Side chains at the interface of a nanobody and a NIPSNAP domain-containing protein

The starting design is a 116-residue nanobody that rests all three of its CDR loops on the helices, strands and connecting loops of a NIPSNAP domain-containing protein from Streptomyces.

Target sequence: MTENGTPKLPYTEGSVWSLQFIQVKPGATSKYLDHLRGTWTPLMEEAKRQGVLTGYRILMGPPSGADDWNVLLVVEVPNMSSLDGYGQKIAAIEAGIRNGEHPTGTAELRGVLGAKLVREITLH

Starting nanobody: QLQLVESGGGLVQAGGSMRLSCAASGTIFFWYMGWHRQAPGKQRELVAKILLDATKYDDSVKGRFTISRDNTKNTVYLQMNSLKVEDTAVYYCAAATLDGDEPVYWGQGTQVTVSS

This is the structural model for those sequences.
Amino acid sequence: MTENGTPKLPYTEGSVWSLQFIQVKPGATSKYLDHLRGTWTPLMEEAKRQGVLTGYRILMGPPSGADDWNVLLVVEVPNMSSLDGYGQKIAAIEAGIRNGEHPTGTAELRGVLGAKLVREITLH
Amino acid sequence: QLQLVESGGGLVQAGGSMRLSCAASGTIFFWYMGWHRQAPGKQRELVAKILLDATKYDDSVKGRFTISRDNTKNTVYLQMNSLKVEDTAVYYCAAATLDGDEPVYWGQGTQVTVSS
């Protein structure tokens, strides 16, 4: 209980995570990973260097269940307020790295099953 | 599976204004959301796109069209002002992710007809 009688939450909140659920098409894994290495990863590394995000992950595993992703792209930022101006900062970095060029053919390699914005919690 | 449903199209006189809406079935927060259009006999082309607070426009619509978003309603808007007959097209809402620039989900489209 707080001093004014407000119930204490059973957890504390941490970082904000962006999850993108990717279904890489059969036989396309090596090409998709090469694509990420040449496009997505350089963008994430520069964004991390500039403090725009605190971390990123690429998670890969066999699909299961009705929503069968096999790659999960993860971006971490410290709080919701860090997302103010995030789009402009990412766009500026992308333009600098790619010199205005955009990747093509990604839709032939994978589908995107969905995306989620979640908050890390720690139970007490 | 993100589902996109456009609304707000119709008939408008040249010089007029119109606002299109795109309702998404889930969060659009980290999606590149965009509007594309397809005029009769032409290829579908990008009109505008938005990622969070960052926007980009085709040169033919700069200064006349504004893309915006409402994250609490999971809705993207296209405000079209100073409409021209050449803006006549079916307008499609689209969603893409940062690992590629090509849309992975499309709406069914809404017709915009600009008459002189």

Residues are numbered sequentially along each chain, not by an antibody scheme. In CDR1, Phe29, Phe30 and Trp31 cover a largely nonpolar surface that includes target Leu83, Val112 and Leu117. CDR2 lies against target Gly85 to Gln88, where a helix begins. In CDR3, Leu98 meets target Leu43 and Ile90, and Asp99 forms a salt bridge with target Arg110.

All structures and binding effects here are computed and would need confirming by experiment. Each design is made from, and compared with, the best so far, called the reference.

The first design puts methionine in place of both Ala54 and Asp99. Its predicted affinity turns out lower. In the reference, Ala54 touches target Gly87 and Gln88, while Asp99 pairs with target Arg110 and hydrogen bonds to target Tyr32. Methionine cannot replace that charge, a plausible cost, but the variant has no reliable pose and the two effects cannot be separated.

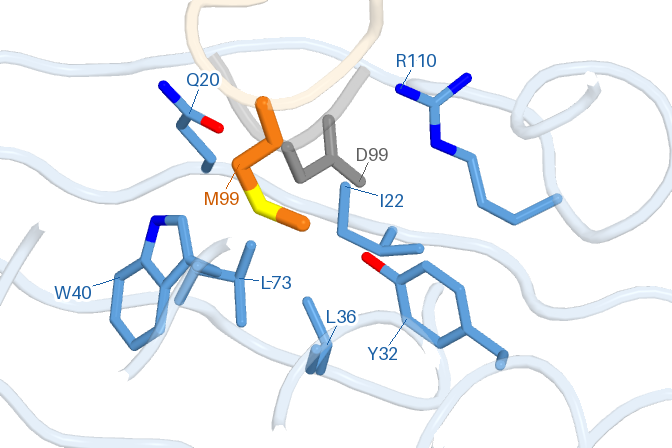
Methionine in place of Asp99 near target Tyr32, Trp40 and Arg110, with the old side chain gray, the new one orange and target residues blue. In every panel, a dashed line is a polar contact in that particular model; the description keeps to bonds found in a majority of the models.

Next come methionine in place of Phe29 and histidine in place of the binder's Tyr32. All told, this variant is expected to bind more weakly. Phe29 ordinarily lies against target Leu83 and Leu117, and the tyrosine hydrogen bonds to target Glu94. The shorter histidine might not reach that glutamate, though the variant's placement is too uncertain to tell.

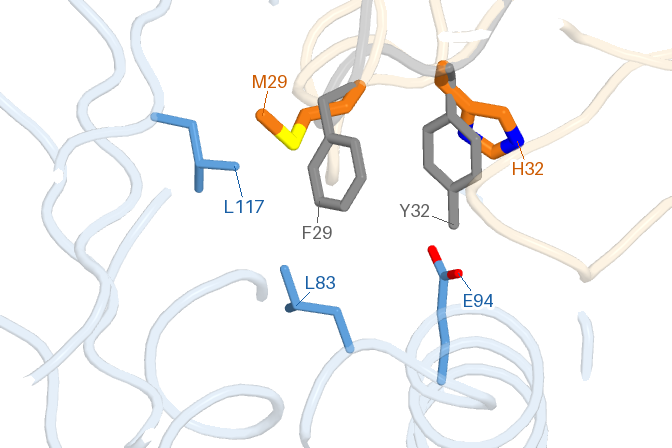
Methionine in place of Phe29 and histidine in place of binder Tyr32, overlaid on the reference pose near target Leu83, Glu94 and Leu117.

For methionine in place of Leu51 with aspartate in place of Glu102, the computed verdict is strongly beneficial. Position 51 only grazes the target before and after. Glu102 touches target Thr104 and hydrogen bonds to the backbone of Gly105, whereas Asp102 bonds along the target backbone at Gly105, Thr106 and Ala107. The visible difference is at this loop, but that does not establish which change supplies the gain. Both carry forward in the new reference.

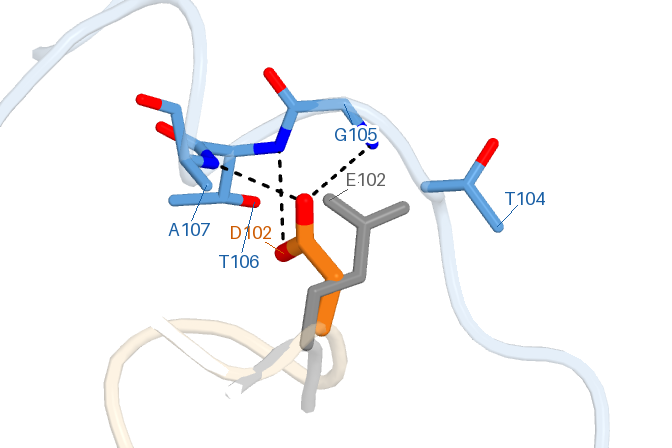
Aspartate in place of Glu102 beside target Thr104, Gly105, Thr106 and Ala107.

With phenylalanine in place of Leu98 and glycine in place of Asp102, modelled binding is greatly reduced. No dependable pose emerges. A rigid ring may fit poorly where leucine meets target Leu43 and Ile90, and glycine removes the carboxylate that faces the target loop.

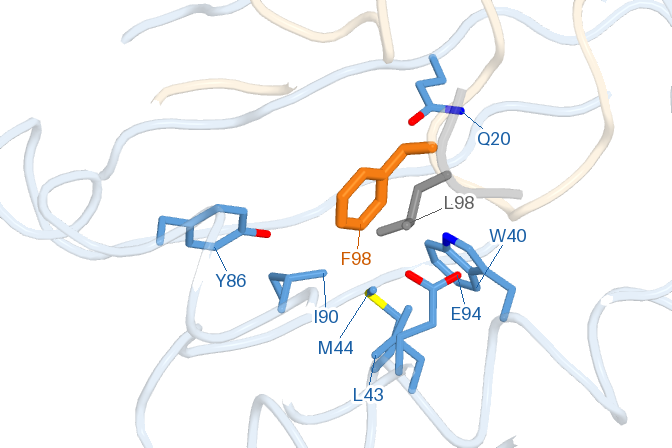
Phenylalanine in place of Leu98, overlaid on the reference pose among target Trp40, Leu43 and Ile90.

Against the reference, tryptophan in place of Leu98 and phenylalanine in place of Asp102 are predicted to make a much poorer binder. The new contacts are again uncertain. Tryptophan asks for considerably more room than leucine, and a phenyl ring cannot reproduce aspartate's hydrogen bonds, so either could be responsible.

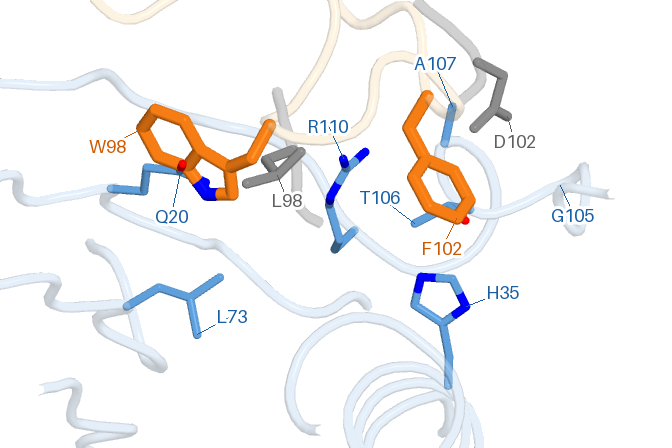
Tryptophan in place of Leu98 and phenylalanine in place of Asp102, overlaid on the reference pose near target Gln20, Thr106 and Arg110.

Phenylalanine in place of Trp31 is, in the modelled complex, an affinity-reducing change. Tryptophan spans target Val112 and Gly114, while phenylalanine reaches only Val112. This stretch of strand, with its small side chains, seems to suit the broader ring.

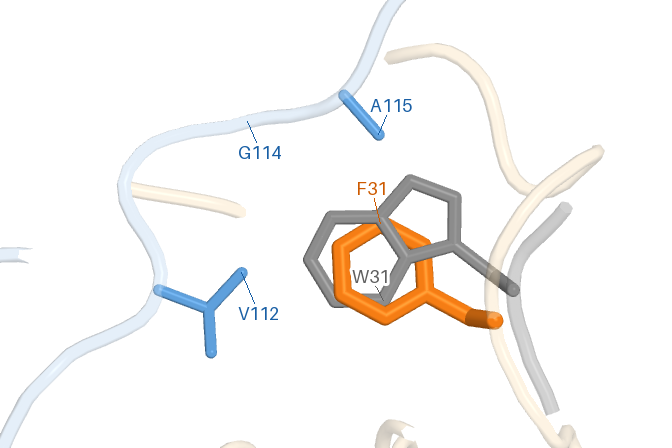
Phenylalanine in place of Trp31 beside target Val112, Gly114 and Ala115.

When phenylalanine in place of Trp31 is combined with aspartate in place of Val104, predicted affinity comes out lower. Phe31 touches target Val112 and Ala115, and Asp104 adds a salt bridge to target Arg110 while staying against Val112. Meanwhile, binder Asp102 loses its hydrogen bond to target Thr106 and some of its packing on that loop. A new salt bridge does not guarantee a better interface overall.

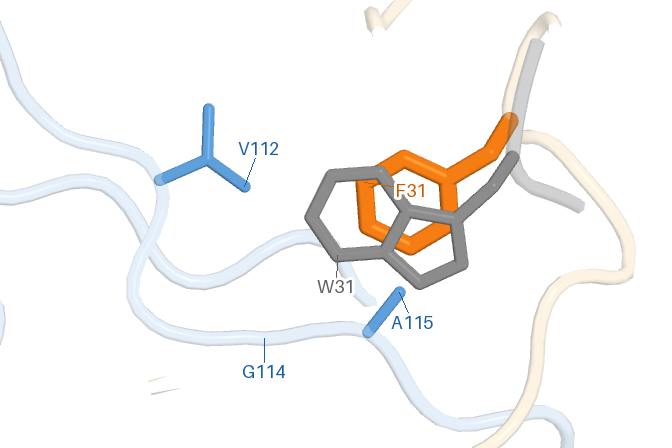
Phenylalanine in place of Trp31 in the paired design, with target Val112, Gly114 and Ala115.

Now take tryptophan in place of the binder's Tyr32. Overall, this variant is predicted to bind more strongly. In the current reference the tyrosine only brushes target Ile90 and Glu94, but tryptophan rests on Ala91 and hydrogen bonds to Glu94. The indole appears to suit this helix by offering both a broad face and an NH donor. Elsewhere, binder Asp101 gains a salt bridge with target Arg98. This design becomes the reference.

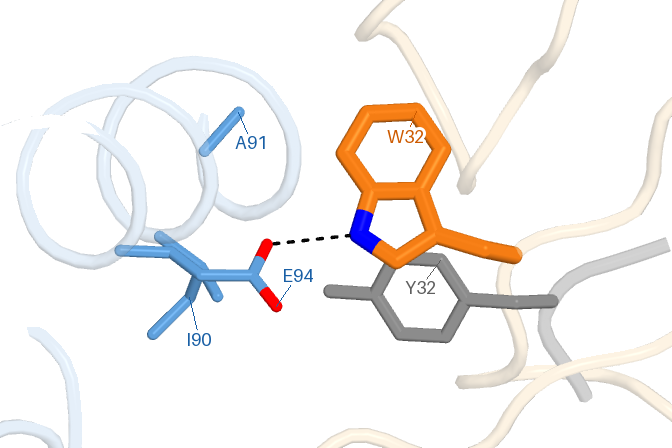
Tryptophan in place of binder Tyr32 beside target Ile90, Ala91 and Glu94.

Arginine in place of Trp31, together with phenylalanine in place of Leu98, is computed to be severely detrimental. The variant cannot be placed with confidence. Arginine brings a charge to the nonpolar patch at target Val112 and Ala115, while phenylalanine adds bulk by target Leu43 and Ile90, so both hydrophobic sites may suffer.

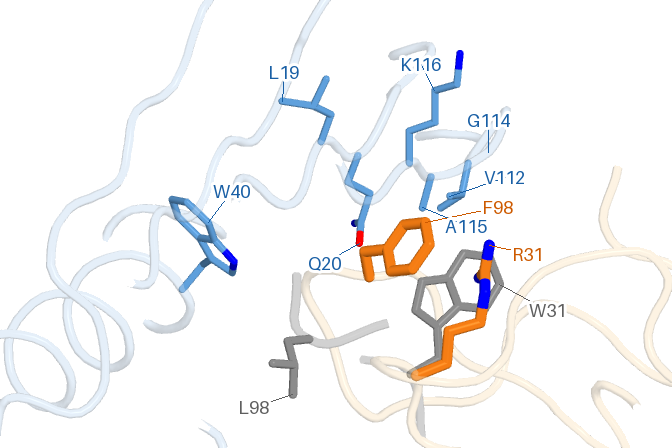
Arginine in place of Trp31 and phenylalanine in place of Leu98, overlaid on the reference pose near target Trp40, Val112 and Ala115.

With tyrosine in place of Trp32 and leucine in place of Met51, predicted binding is sharply reduced. Tyrosine keeps the hydrogen bond to target Glu94 but gives up Ala91, which suggests that the bond alone does not account for tryptophan's value. Leucine only skims target Gly87, where methionine now packs against both Gly87 and Ile90. Binder Asp101 also loses its salt bridge.

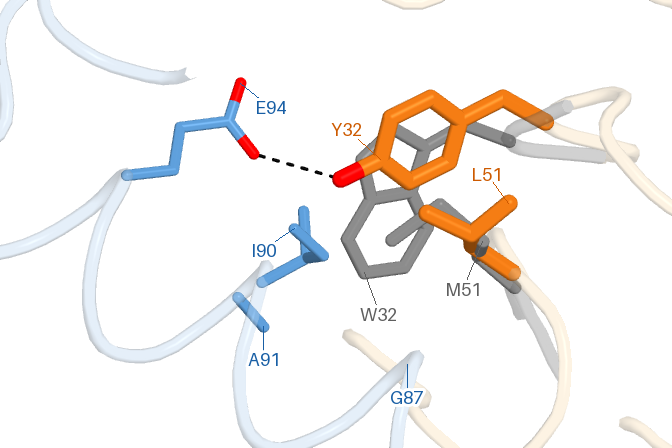
Tyrosine in place of Trp32 and leucine in place of Met51, with target Gly87, Ile90, Ala91 and Glu94.

Relative to the reference, phenylalanine in place of both Trp31 and Leu98 is expected to leave a far poorer binder. Phe98 still meets target Leu43 and Ile90, while Phe31 keeps target Ala115 but loses Val112. Hydrogen bonds disappear elsewhere, including those from binder Trp32 to target Glu94 and from binder Asp99 to target Gln20. The ring at 98 may be accommodated at its neighbours' expense, although the change at 31 carries its own predicted cost.

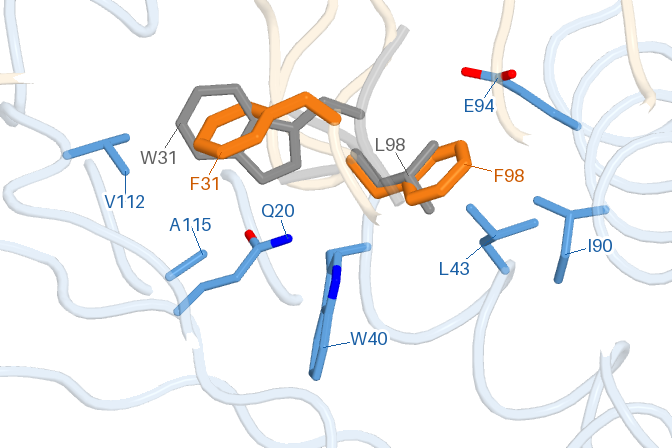
Phenylalanine in place of Trp31 and Leu98, with target Leu43, Ile90, Val112 and Ala115.

Asparagine in place of Asp99 and alanine in place of Gly100 are, as modelled, a strongly affinity-reducing pair. In the reference, Asp99 hydrogen bonds to target Gln20 and Tyr32 and pairs with Arg110, and the backbone of Gly100 bonds to target Arg98. Asparagine keeps roughly the shape but drops the charge, and alanine restricts how the loop can bend. Without a trustworthy pose, both remain possible explanations.

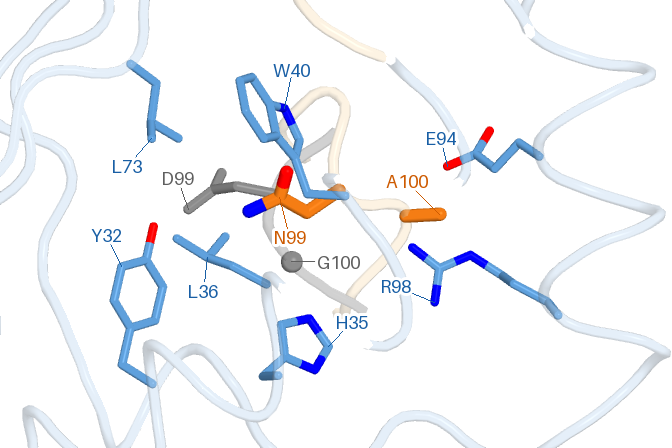
Asparagine in place of Asp99 and alanine in place of Gly100, overlaid on the reference pose near target Tyr32, Trp40 and Arg98.

With phenylalanine in place of Leu98 and isoleucine in place of Val104, computed affinity turns out much lower. Both enlarge a nonpolar side chain, the first beside target Leu43 and Ile90 and the second beside target Val112, and the resulting pose is uncertain. Every design so far with an aromatic residue at 98 fares badly, but always alongside another change.

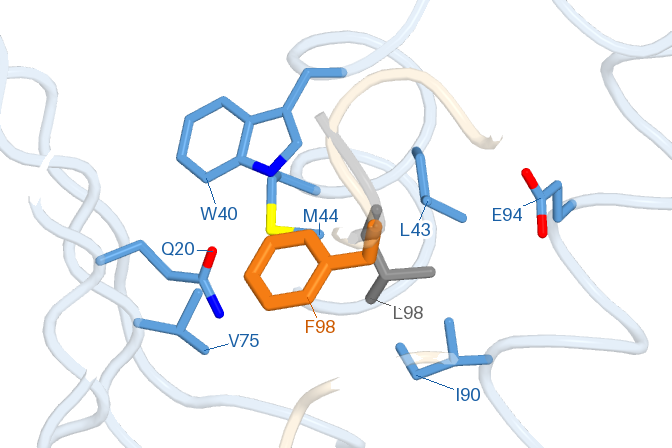
Phenylalanine in place of Leu98 among target Trp40, Leu43, Met44 and Ile90.

Consider leucine in place of Met51 on its own. On balance, the variant is predicted to bind about as well as the reference, which keeps its methionine. Leucine holds the contact with target Ile90 but not Gly87, and the salt bridge from binder Asp101 to target Arg98 goes with no evident cost. The earlier large loss, when this change accompanied tyrosine in place of Trp32, therefore points mainly to position 32.

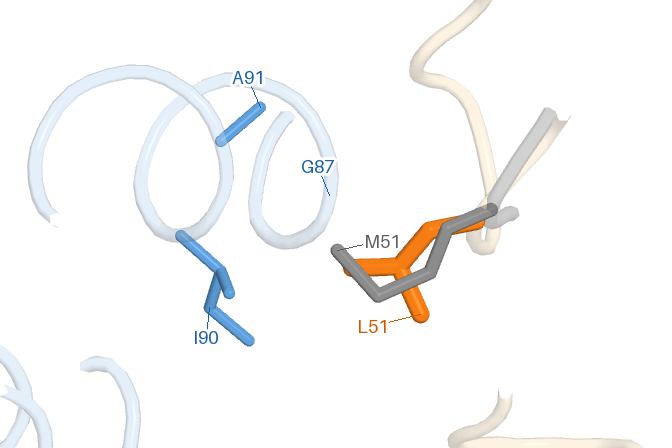
Leucine in place of Met51 beside target Gly87, Ile90 and Ala91.

For isoleucine in place of Phe29 with glutamate in place of Asp102, the predicted verdict is beneficial. Ile29 keeps target Leu117 but leaves Met80 and Leu83, and Glu102 touches target Ala107 without aspartate's hydrogen bonds. These sparser contacts do not explain the gain. Small adjustments elsewhere may contribute, since binder Asp53 and Asp101 gain bonds to the backbone of target Gly85 and Gly105, respectively. Both changes pass into the new reference.

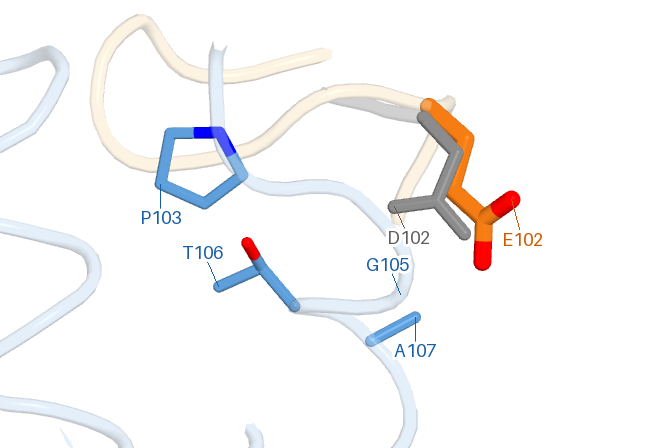
Glutamate in place of Asp102 beside target Pro103, Gly105, Thr106 and Ala107.

With leucine in place of Thr97, binding is expected to be greatly reduced. Leucine still lies against target Gln20 and Val112, but the hydrogen bond to target Arg110 is gone. Nearby, binder Asp99 loses its bond to target Gln20 and its contact with Trp40. Threonine probably serves here both through its hydroxyl and by being small enough to leave Asp99 well seated.

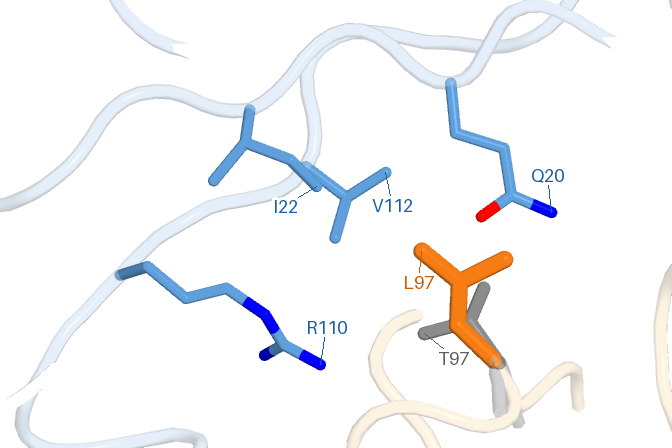
Leucine in place of Thr97 among target Gln20, Ile22, Arg110 and Val112.

Against the reference, leucine in place of Phe30 is predicted to leave binding essentially unchanged. Phenylalanine touches target Ser18, Leu83, Tyr86 and Leu117, while leucine retains only Leu83. A smaller hydrophobic residue apparently suffices, so a wide spread of contacts need not make a side chain indispensable. The reference keeps Phe30.

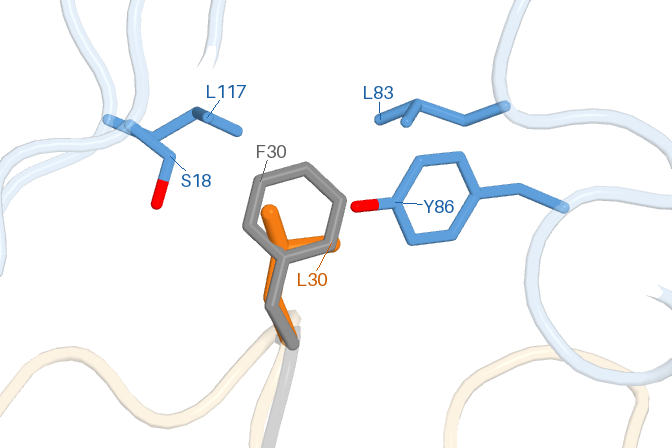
Leucine in place of Phe30, with target Ser18, Leu83, Tyr86 and Leu117.

In the computed complex, methionine in place of Asp53 is a strongly affinity-reducing change. Aspartate hydrogen bonds to the backbone of target Gly85, Gly87 and Gln88. The first turn of a helix exposes NH groups that a short, negatively charged side chain can cap, and methionine cannot do the same. Loss of this cap is the likely cause, though the variant gives no reliable pose to inspect.

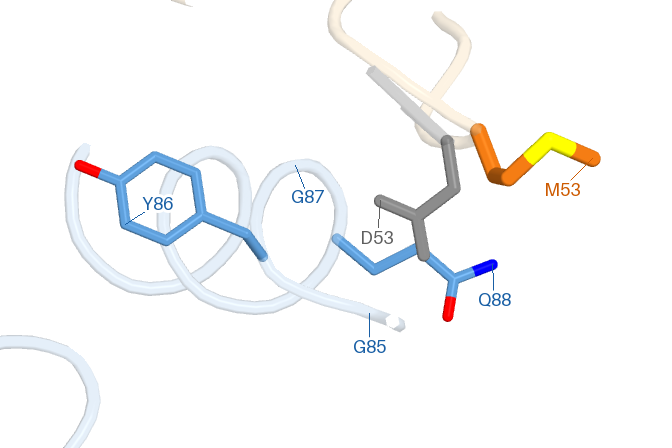
Methionine in place of Asp53 beside target Gly85, Tyr86, Gly87 and Gln88.

With tyrosine in place of Asp53 and methionine in place of Thr97, predicted affinity comes out far lower. The binding arrangement is uncertain, but the changes remove the carboxylate at the start of the target helix and the hydroxyl beside target Arg110. The result agrees with the single changes at these positions, where larger side chains also displace short polar ones.

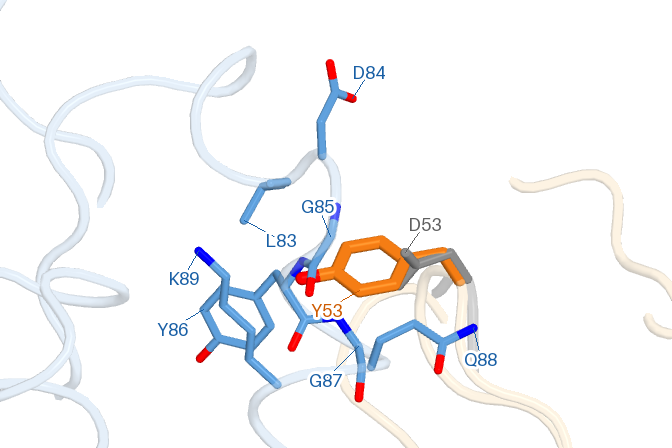
Tyrosine in place of Asp53, overlaid on the reference pose along target Leu83 to Lys89.

The best design overall is the reference that introduces isoleucine in place of Phe29. It also carries tryptophan in place of Tyr32 and methionine in place of Leu51, with position 102 back at its starting glutamate. It is predicted to bind far better than the start, and its interface is modelled with confidence.

Final nanobody: QLQLVESGGGLVQAGGSMRLSCAASGTIIFWWMGWHRQAPGKQRELVAKIMLDATKYDDSVKGRFTISRDNTKNTVYLQMNSLKVEDTAVYYCAAATLDGDEPVYWGQGTQVTVSS

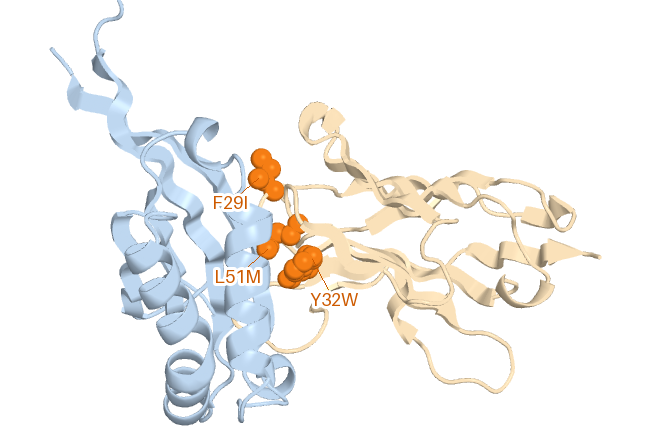
The whole final complex, with the target pale blue, the binder pale orange and the side chains that differ from the start as orange spheres.

The predictions favor a binder with short polar side chains at its anchoring points: Asp53 at the start of the target helix, and Thr97 and Asp99 beside target Arg110 and Gln20. Single changes support the first two, while the case for Asp99 and its neighbour Gly100 rests on paired changes. They also favor broad rings in CDR1, with Trp31 over the target strand at Val112 and Trp32 against target Ala91 and Glu94, and they point to leucine at 98 against target Leu43 and Ile90.

There is more latitude elsewhere in the binder. Position 30 accepts phenylalanine or leucine, position 51 accepts methionine or leucine, and improved designs include either phenylalanine or isoleucine at 29 and either acidic residue at 102. The predictions argue against shrinking either tryptophan, putting an aromatic ring at 98, removing the charge at 99, or trading the short polar groups at 53 and 97 for hydrophobic bulk.